Student: An aspartate at the end of a helix stands out in this site, with several of the antibody's side chains gathered around it. The target is a mono/diheme cytochrome c family protein from Cellvibrionaceae.

Its sequence is: MKCPAFSLSRRGFFGRCLLGALASLSLNLHAADPANGKTVYQMNCQACHQPAGAGIPGAFPPLADNANLAGNPDYIAQAIVKGVSGPLTVNGKSYNSVMPSMAHISDSDIADLVAYILSDLNGSSDLTLSEANISALR

The starting antibody Fv is: VH: QVQLVQSGAEVKKPGASVKVSCKAFGYTFTSRFVHWVRQAPGQGLEWVGWINLELDRTRYAQKFQGRVTMTRDTSISTAYMELSRLRSDDTAVYYCARGISEYSNSFASWGQGTMVTVSS VL: DIQMTQSPSSVSASVGDRVTIACQASQYIRNLLNWYQQRPGKAPQLLIYKASNLHSGVPSRFSGSGSGTDFTLTINSLQPEDFATYYCQQDLIAPFTFGGGTKLEIK

Predicted structure:
């Protein structure tokens, strides 16, 4: 069970965000938007991690009610930017799959995605990452 | 400013159920979560659980799992907590609470509390 | 579950005193620690969020500090209305557990 096309096909979407608009927004702190984060999740993550982050036992770990993710914004962002490989235990269950890097997702979209995963999927406090925090992980 | 108004005090017998309501009044329903916290007489605060009003998802503290159900009716801005198979040690004031912001778990708004007394 | 340990469980003090209350988490919680004041017969009220931020309307004689696992609430120049019970609470991960409370009594 693989997620081949969806993880690689989002480059065109980000091209519609004009560079000029991003430059004008760089002077203000980005407030996390979990509603956009849900959209980013649906487009980039849901094919593998399933609706509402349910996962698939043995293949794709859940992103909802996940003790490794709850309260850990930096870890989530790092997993998105750099990918994950090797053995992993989530809530007592073993996984040993590769999650490819999703470095094509913009810093603002990653911030929103992290907020969605923490808040709506895990009930964690509003832990937000700045675009600078995410850029530093790249 | 959000104000939380809870239903009135209840006296129940062991084995019964109780359903407490928490109605929100105010300009904006900003917090995504309603939390429930209880306090037995002379004791500290104990988190019972939360409901995510947008997703209708719940999370309960382990000791209440299987006995508590949290629901909501967004059309009347009201959340509910139902606790079943009541015991004498469920006697407590039950509070609803909401965070300082949409996803915050820093409880800036509290209901007035609902005393639930479980006795024969 | 994250255990929250408060000390002392009670303290006697006089108006004008400086009081310090400690809270320790059983594991790392970043700065996600809140403080509440509860007067007898009343619902709790938020004092401090994210370890050190005063909630709107809270007097500046209250301050919070700490990060990681060790946190402190300080009340400078104690006032008569400050005699209450104080609770810490972690808000990193559910269940959002509270400390056992610290009762502040007039000496």
């Amino acid at each position: 069970m693989k997620c081949p096309a969806f993880s690689l096909s989002r480059r065109g979407f980000f091209g519609r965000c004009l560079l000029g608009a991003l430059a004008s927004l760089s002077l203000n702190l980005h407030a996390a938007d979990p509603a956009n984060g849900k959209t980013v999740y649906q487009m980039n993550c849901q094919a593998c991690h399933q609706p509402a982050g349910a996962g698939i036992p043995g293949a794709f770990p859940p992103l909802a009610d996940n003790a490794n993710l709850a309260g850990n914004p930096d870890y989530i962002a790092q997993a998105i930017v750099k990918g994950v490989s090797g053995p992993l235990t989530v809530n007592g269950k073993s996984y040993n799959s590769v999650m490819p890097s999703m470095a094509h997702i913009s810093d603002s979209d990653i911030a929103d995605l992290v907020a969605y995963i923490l808040s709506d999927l895990n009930g964690s406090s509003d832990l937000t990452l700045s675009e600078a925090n995410i850029s530093a992980l790249r | 400013q959000v104000q939380l108004v809870q239903s009135g005090a209840e006296v129940k017998k062991p084995g019964a159920s109780v359903k407490v309501s928490c109605k929100a009044f105010g300009y904006t329903f900003t917090s995504r979560f309603v939390h429930w916290v209880r306090q037995a007489p002379g004791q500290g605060l104990e988190w019972v659980g939360w409901i995510n009003l947008e997703l209708d998802r719940t999370r309960y503290a382990q000791k209440f799992q299987g006995r508590v159900t949290m629901t909501r009716d967004t059309s009347i801005s009201t959340a509910y907590m139902e606790l079943s198979r009541l015991r004498s040690d469920d006697t407590a004031v039950y509070y609803c609470a909401r965070g300082i912001s949409e996803y915050s778990n820093s409880f800036a708004s509290w209901g007035q509390g609902t005393m639930v007394t479980v006795s024969s | 579950d994250i255990q929250m340990t408060q000390s002392p469980s009670s303290v006697s003090a006089s108006v004008g005193d400086r009081v310090t209350i400690a809270c320790q988490a059983s594991q790392y919680i970043r700065n996600l620690l809140n403080w509440y004041q509860q007067r007898p017969g009343k619902a709790p009220q938020l004092l401090i969020y994210k370890a050190s931020n005063l909630h709107s309307g809270v007097p500046s004689r209250f301050s919070g500090s700490g990060s990681g696992t060790d946190f402190t609430l300080t009340i400078n120049s104690l006032q008569p209305e400050d005699f209450a019970t104080y609770y810490c609470q972690q808000d990193l991960i559910a269940p959002f557990t509270f400390g056992g409370g610290t009762k502040l009594e007039i000496k």

How do the two meet?

Tutor: That aspartate is target Asp120. The heavy chain, HC, surrounds it with Arg32, Asn52, Leu55 and Tyr103. The light chain, LC, lies against the target's stretch from Ala70 to Asp74 and the loop carrying Ser125 and Leu127. Numbering is sequential along each chain. All the structures and binding effects here are predictions, and none has been measured.

Student: What does LC R30T do?

Tutor: It comes out behind the starting design in the prediction. In CDR-L1, Arg30 rests against target Pro73 and Leu127 and forms a salt bridge with Asp74. The threonine mutant cannot be placed reliably, so its contacts are unknown, but such a short side chain plausibly fails to span that surface.

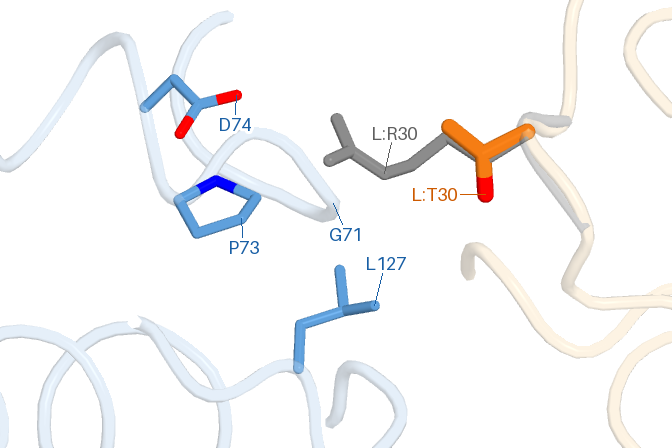
LC R30T, with the old side chain in gray, the new one in orange, and target Gly71, Pro73, Asp74 and Leu127 in blue. Here and below, any dashes link polar atoms that lie close in one sampled model; the text follows the consensus of the predictions, so the two can differ.

Student: And leucine there, LC R30L?

Tutor: That is computed to be unfavorable too, again without a dependable pose. Leucine would seem to suit target Pro73 and Leu127, so hydrophobicity alone apparently cannot replace arginine's reach. The starting design remains the running best.

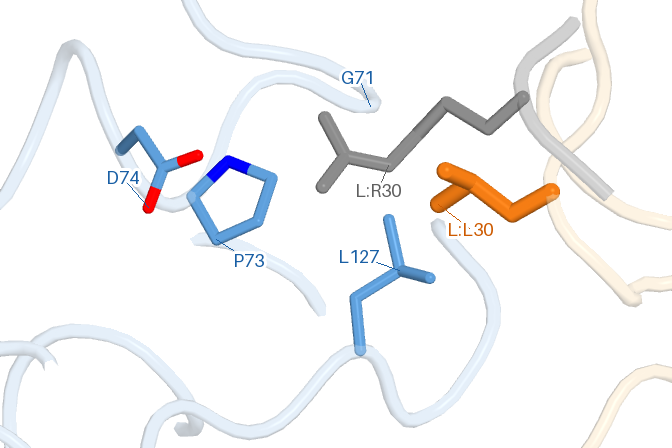
LC R30L beside target Gly71, Pro73, Asp74 and Leu127.

Student: What about HC Y103Q, in CDR-H3?

Tutor: It is predicted to destabilize the complex and is dropped. The tyrosine lies against target Pro34, Ser119 and Asp120, and hydrogen bonds to that aspartate. Glutamine yields no trustworthy arrangement. It can still form hydrogen bonds, so the loss may lie in its smaller size.

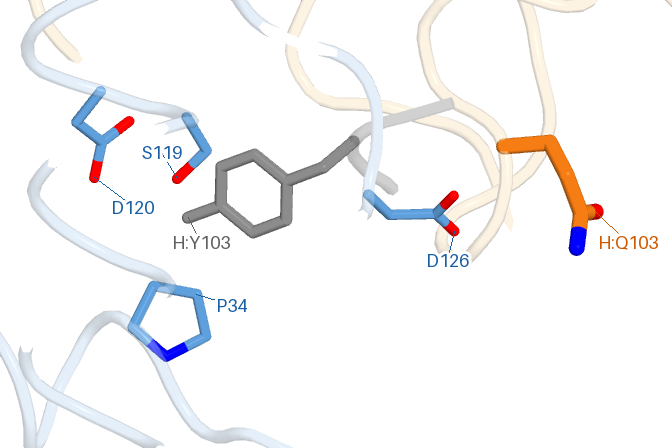
HC Y103Q with target Pro34, Ser119, Asp120 and Asp126.

Student: How does LC F96M fare?

Tutor: This mutant comes out ahead in the prediction and becomes the running best. Phenylalanine and methionine at this CDR-L3 position both only graze target Gly123, so the contacts don't explain the gain.

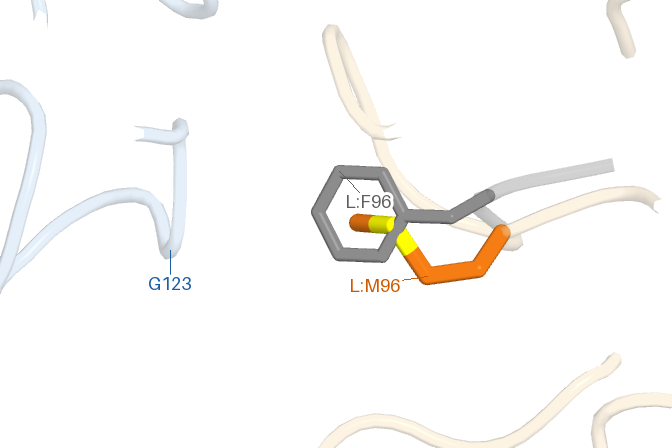
LC F96M near target Gly123.

Student: With that methionine carried forward, what does HC W50D do?

Tutor: It is predicted to be severely damaging. Trp50, in CDR-H2, sits against target Gly123, while the aspartate mutant has no reliable pose. Glycine leaves its backbone open to a broad, flat ring. A small charged group probably loses that cover, and may be unwelcome near an already acidic site.

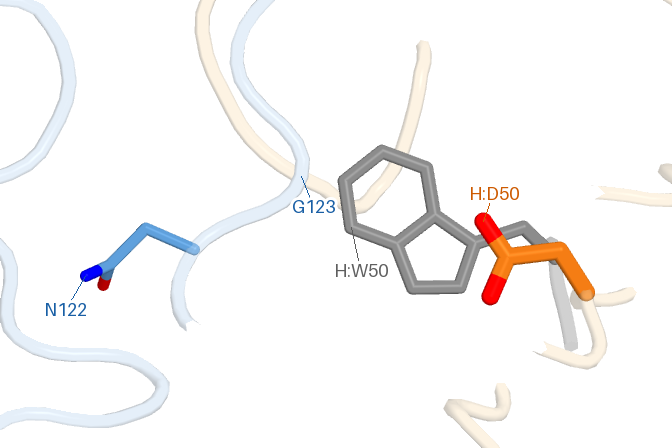
HC W50D with target Asn122 and Gly123.

Student: What happens with HC L55W, in the same loop?

Tutor: It falls far behind the running best in the prediction. The leucine touches target Asp120, and with tryptophan the antibody's placement becomes uncertain. One reasonable inference is that the larger ring has no room there.

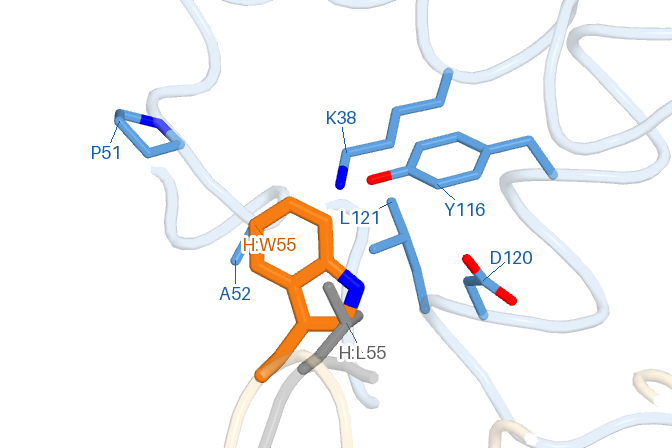
HC L55W among target Lys38, Pro51, Ala52, Tyr116, Asp120 and Leu121.

Student: Back in CDR-H3, what about HC Y103R?

Tutor: It is predicted to be tolerated, with no clear change, so tyrosine stays. Arginine keeps the packing against target Pro34 and Ser119, and adds a hydrogen bond to Ser119 and a salt bridge with Asp120. However, HC Asn52 loses its hydrogen bond to that aspartate, and HC Glu54 now brings a like charge close to it. The gains and losses may cancel.

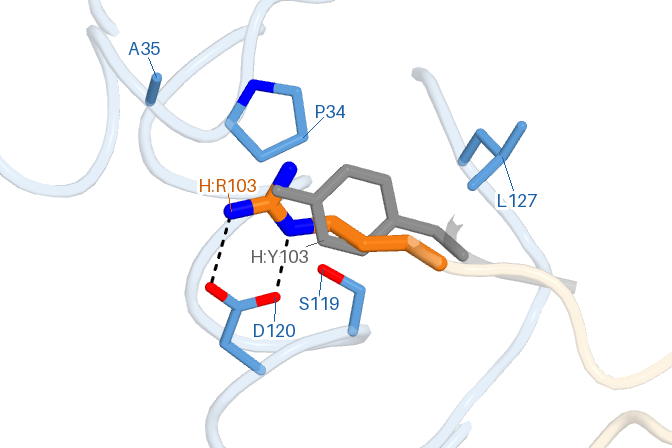
HC Y103R with target Pro34, Ala35, Ser119, Asp120 and Leu127.

Student: And LC I93V?

Tutor: The prediction puts it about level with the running best, which keeps isoleucine. Both side chains contact target Ala70 from CDR-L3, suggesting that isoleucine's extra carbon contributes little.

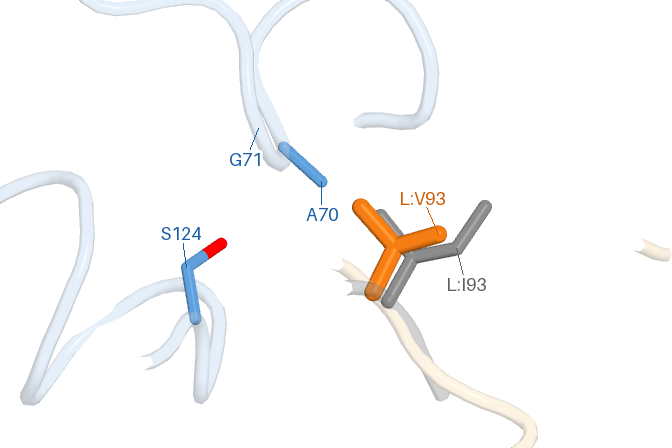
LC I93V beside target Ala70, Gly71 and Ser124.

Student: LC L32Q puts a polar residue into CDR-L1. What is the result?

Tutor: It is predicted to stabilize the complex, and it joins LC F96M in the running best. Leucine lies against target Ser125 and Leu127, whereas glutamine hydrogen bonds to the backbone of Ser125. Nearby, LC Lys50 gains a hydrogen bond to the backbone of target Asp126, and LC Asp91 pairs backbone to backbone with Ser125. LC Arg30 also recovers its salt bridge with target Asp74. Loops often leave backbone polar groups free, which may be why an amide suits this spot.

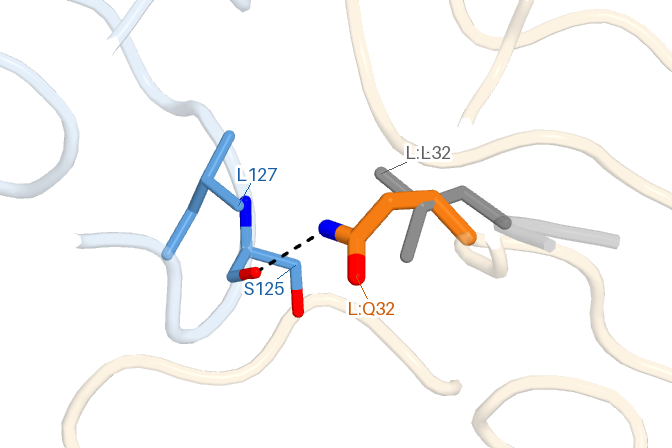
LC L32Q with target Ser125 and Leu127.

Student: On that background, what does LC R30Y do?

Tutor: It is computed to be strongly favorable and becomes the new running best. Tyrosine gives up the salt bridge with target Asp74 but still covers Pro73 and Leu127. LC Gln32 now also touches Leu127, and HC Asn105 gains a hydrogen bond to the backbone of target Ser124, although HC Trp50 loses contact with target Asn122. Aromatic rings stack well against proline, and that fit seems to be worth more than the charge pair.

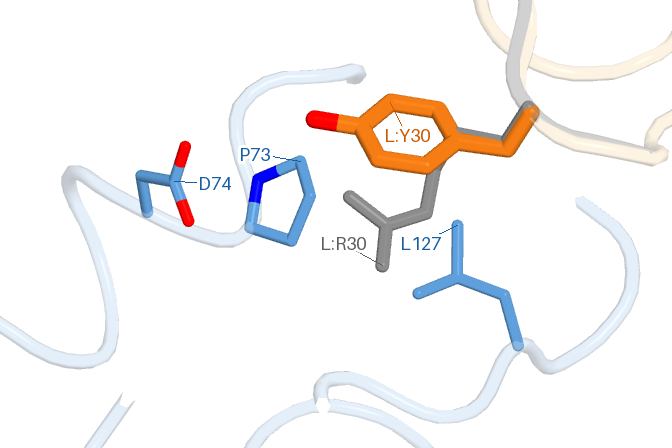
LC R30Y with target Pro73, Asp74 and Leu127.

Student: How does isoleucine compare, in LC Y30I?

Tutor: It comes out far behind in the prediction. Isoleucine keeps target Leu127 but misses Pro73. Other contacts go too: target Asp126 loses its backbone hydrogen bond with HC Tyr103 and its salt bridge with LC Lys50, and HC Asn105 lets go of target Ser124. The ring may therefore help seat both chains on that loop.

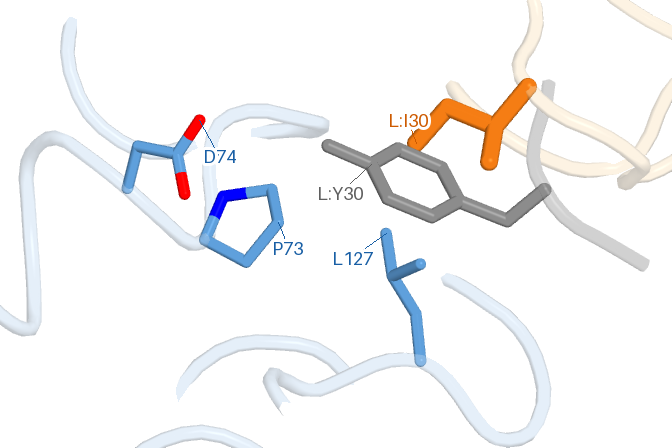
LC Y30I beside target Pro73, Asp74 and Leu127.

Student: And LC Y30L?

Tutor: That is predicted to be very damaging as well, so tyrosine stays. Leucine likewise reaches only target Leu127. HC Trp50 regains target Asn122, but the same hydrogen bonds from HC Tyr103 and Asn105 disappear, and LC Gln32 slips off Leu127. Reaching target Pro73 looks like the common thread, since arginine and tyrosine both manage it.

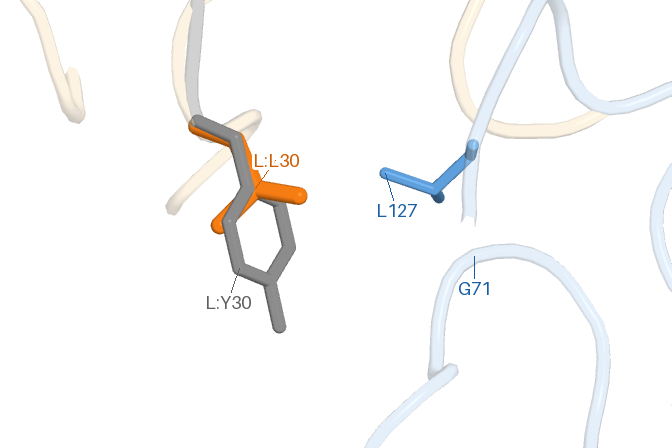
LC Y30L with target Gly71 and Leu127.

Student: What does an aromatic ring do in CDR-L3, with LC L92W?

Tutor: It is predicted to destabilize the complex greatly. The leucine fits against target Gly71, and no convincing pose emerges for tryptophan. Contact with a glycine means a close approach to the main chain, so the added bulk probably crowds it.

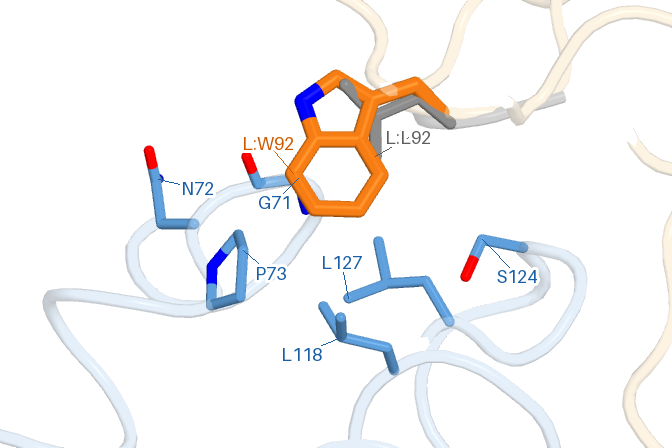
LC L92W among target Gly71, Asn72, Pro73, Leu118, Ser124 and Leu127.

Student: Next door, LC D91R reverses a charge. How does that go?

Tutor: The edit is computed to be highly unfavorable. Aspartate touches target Ser125 and hydrogen bonds to it, while arginine forms a salt bridge with target Asp126 instead. LC Gln32 and Leu92 pick up hydrogen bonds to Ser125, but HC Ser104 loses its own. HC Tyr103 also loses its packing against target Asp120 and its backbone bond to Asp126. The new salt bridge apparently cannot pay for disturbing CDR-H3.

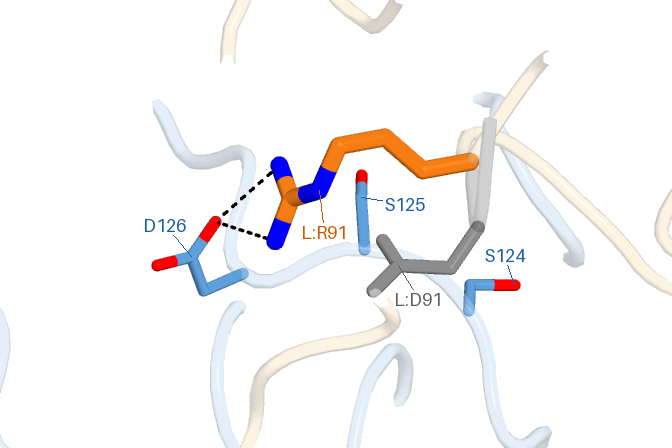
LC D91R with target Ser124, Ser125 and Asp126.

Student: What about HC R32K, in CDR-H1?

Tutor: It is computed to be about neutral, and arginine is retained. Lysine preserves the packing and salt bridge with target Asp120. It loses a hydrogen bond to that residue's backbone, but also avoids arginine's closeness to the positive target Lys38. Meanwhile HC Glu54 ends up near the like charge of Asp120. The shared positive charge seems to be what counts at this position.

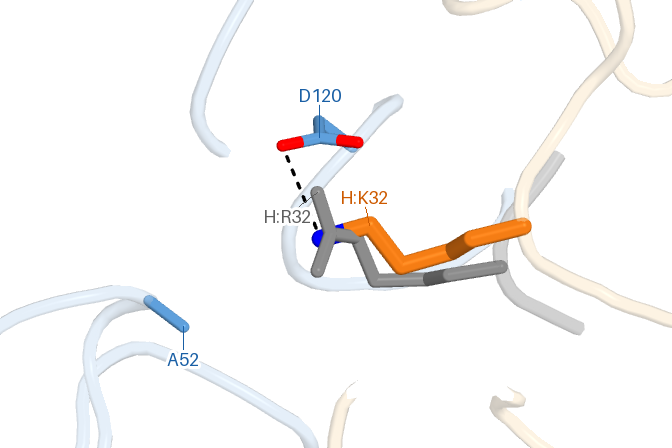
HC R32K beside target Ala52 and Asp120.

Student: What does LC K50L do?

Tutor: The prediction leaves this mutant far behind the running best. Lys50, in CDR-L2, forms a salt bridge with target Asp126, and the leucine version cannot be positioned with any certainty. Presumably a hydrocarbon side chain leaves that carboxylate without its partner.

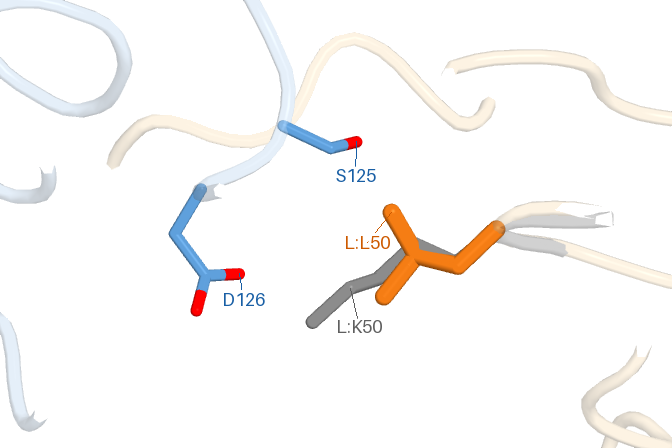
LC K50L with target Ser125 and Asp126.

Student: And HC R57V?

Tutor: It is computed to be unfavorable and is not kept. This CDR-H2 arginine only brushes target Ala54, Pro62, Ala64 and Asp65, and valine makes no consistent contact. HC Glu54 gains a salt bridge with target Lys38 but also approaches the negative Asp120. Losing a positive charge near an acidic surface may matter, though such faint contacts don't settle the cause.

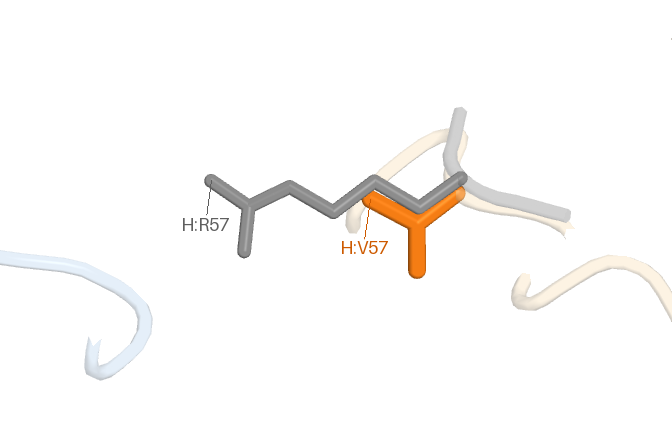
HC R57V, with no target residue close enough to be drawn.

Student: Which design is best overall?

Tutor: The one carrying LC F96M + L32Q + R30Y, with the heavy chain unchanged. It comes out far ahead of the start in the prediction, and its interface is modelled with confidence.

Its sequence is: VH: QVQLVQSGAEVKKPGASVKVSCKAFGYTFTSRFVHWVRQAPGQGLEWVGWINLELDRTRYAQKFQGRVTMTRDTSISTAYMELSRLRSDDTAVYYCARGISEYSNSFASWGQGTMVTVSS VL: DIQMTQSPSSVSASVGDRVTIACQASQYIYNQLNWYQQRPGKAPQLLIYKASNLHSGVPSRFSGSGSGTDFTLTINSLQPEDFATYYCQQDLIAPMTFGGGTKLEIK

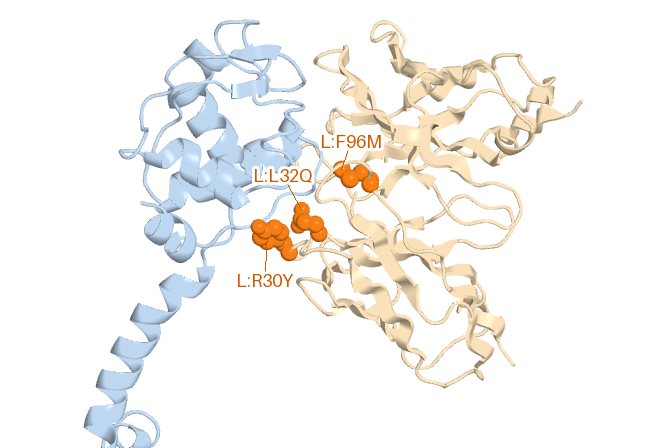
The whole final complex, with the target in pale blue, the binder in pale orange, and the side chains that differ from the start as orange spheres.

Student: So what does this target want from a binder?

Tutor: The predictions favor polar partners along the target loop from Gly123 to Asp126. LC Gln32 and Asp91, with HC Ser104, Asn105 and Ser106, build a hydrogen bond network centered on target Ser125. Positive side chains meet the flanking aspartates: LC Lys50 for target Asp126, and arginine or lysine at HC position 32 for target Asp120.

Around that center, they favor broad side chains. LC Tyr30 spans target Pro73 and Leu127, HC Trp50 covers target Gly123, and HC Tyr103 reaches target Pro34, where arginine does about as well. Moderate aliphatic residues at LC positions 92 and 93 suit target Ala70 and Gly71. Methionine is preferred to phenylalanine at LC position 96, and arginine to valine at HC position 57, for reasons the contacts leave open.

The predictions argue against small or aliphatic residues at LC position 30, glutamine at HC position 103, aspartate in place of HC Trp50, and tryptophan in place of HC Leu55 or LC Leu92. They also disfavor removing the charge of LC Lys50 or reversing that of LC Asp91. On this surface, they favor keeping the packing and the loop's hydrogen bonds intact over adding a salt bridge at their expense.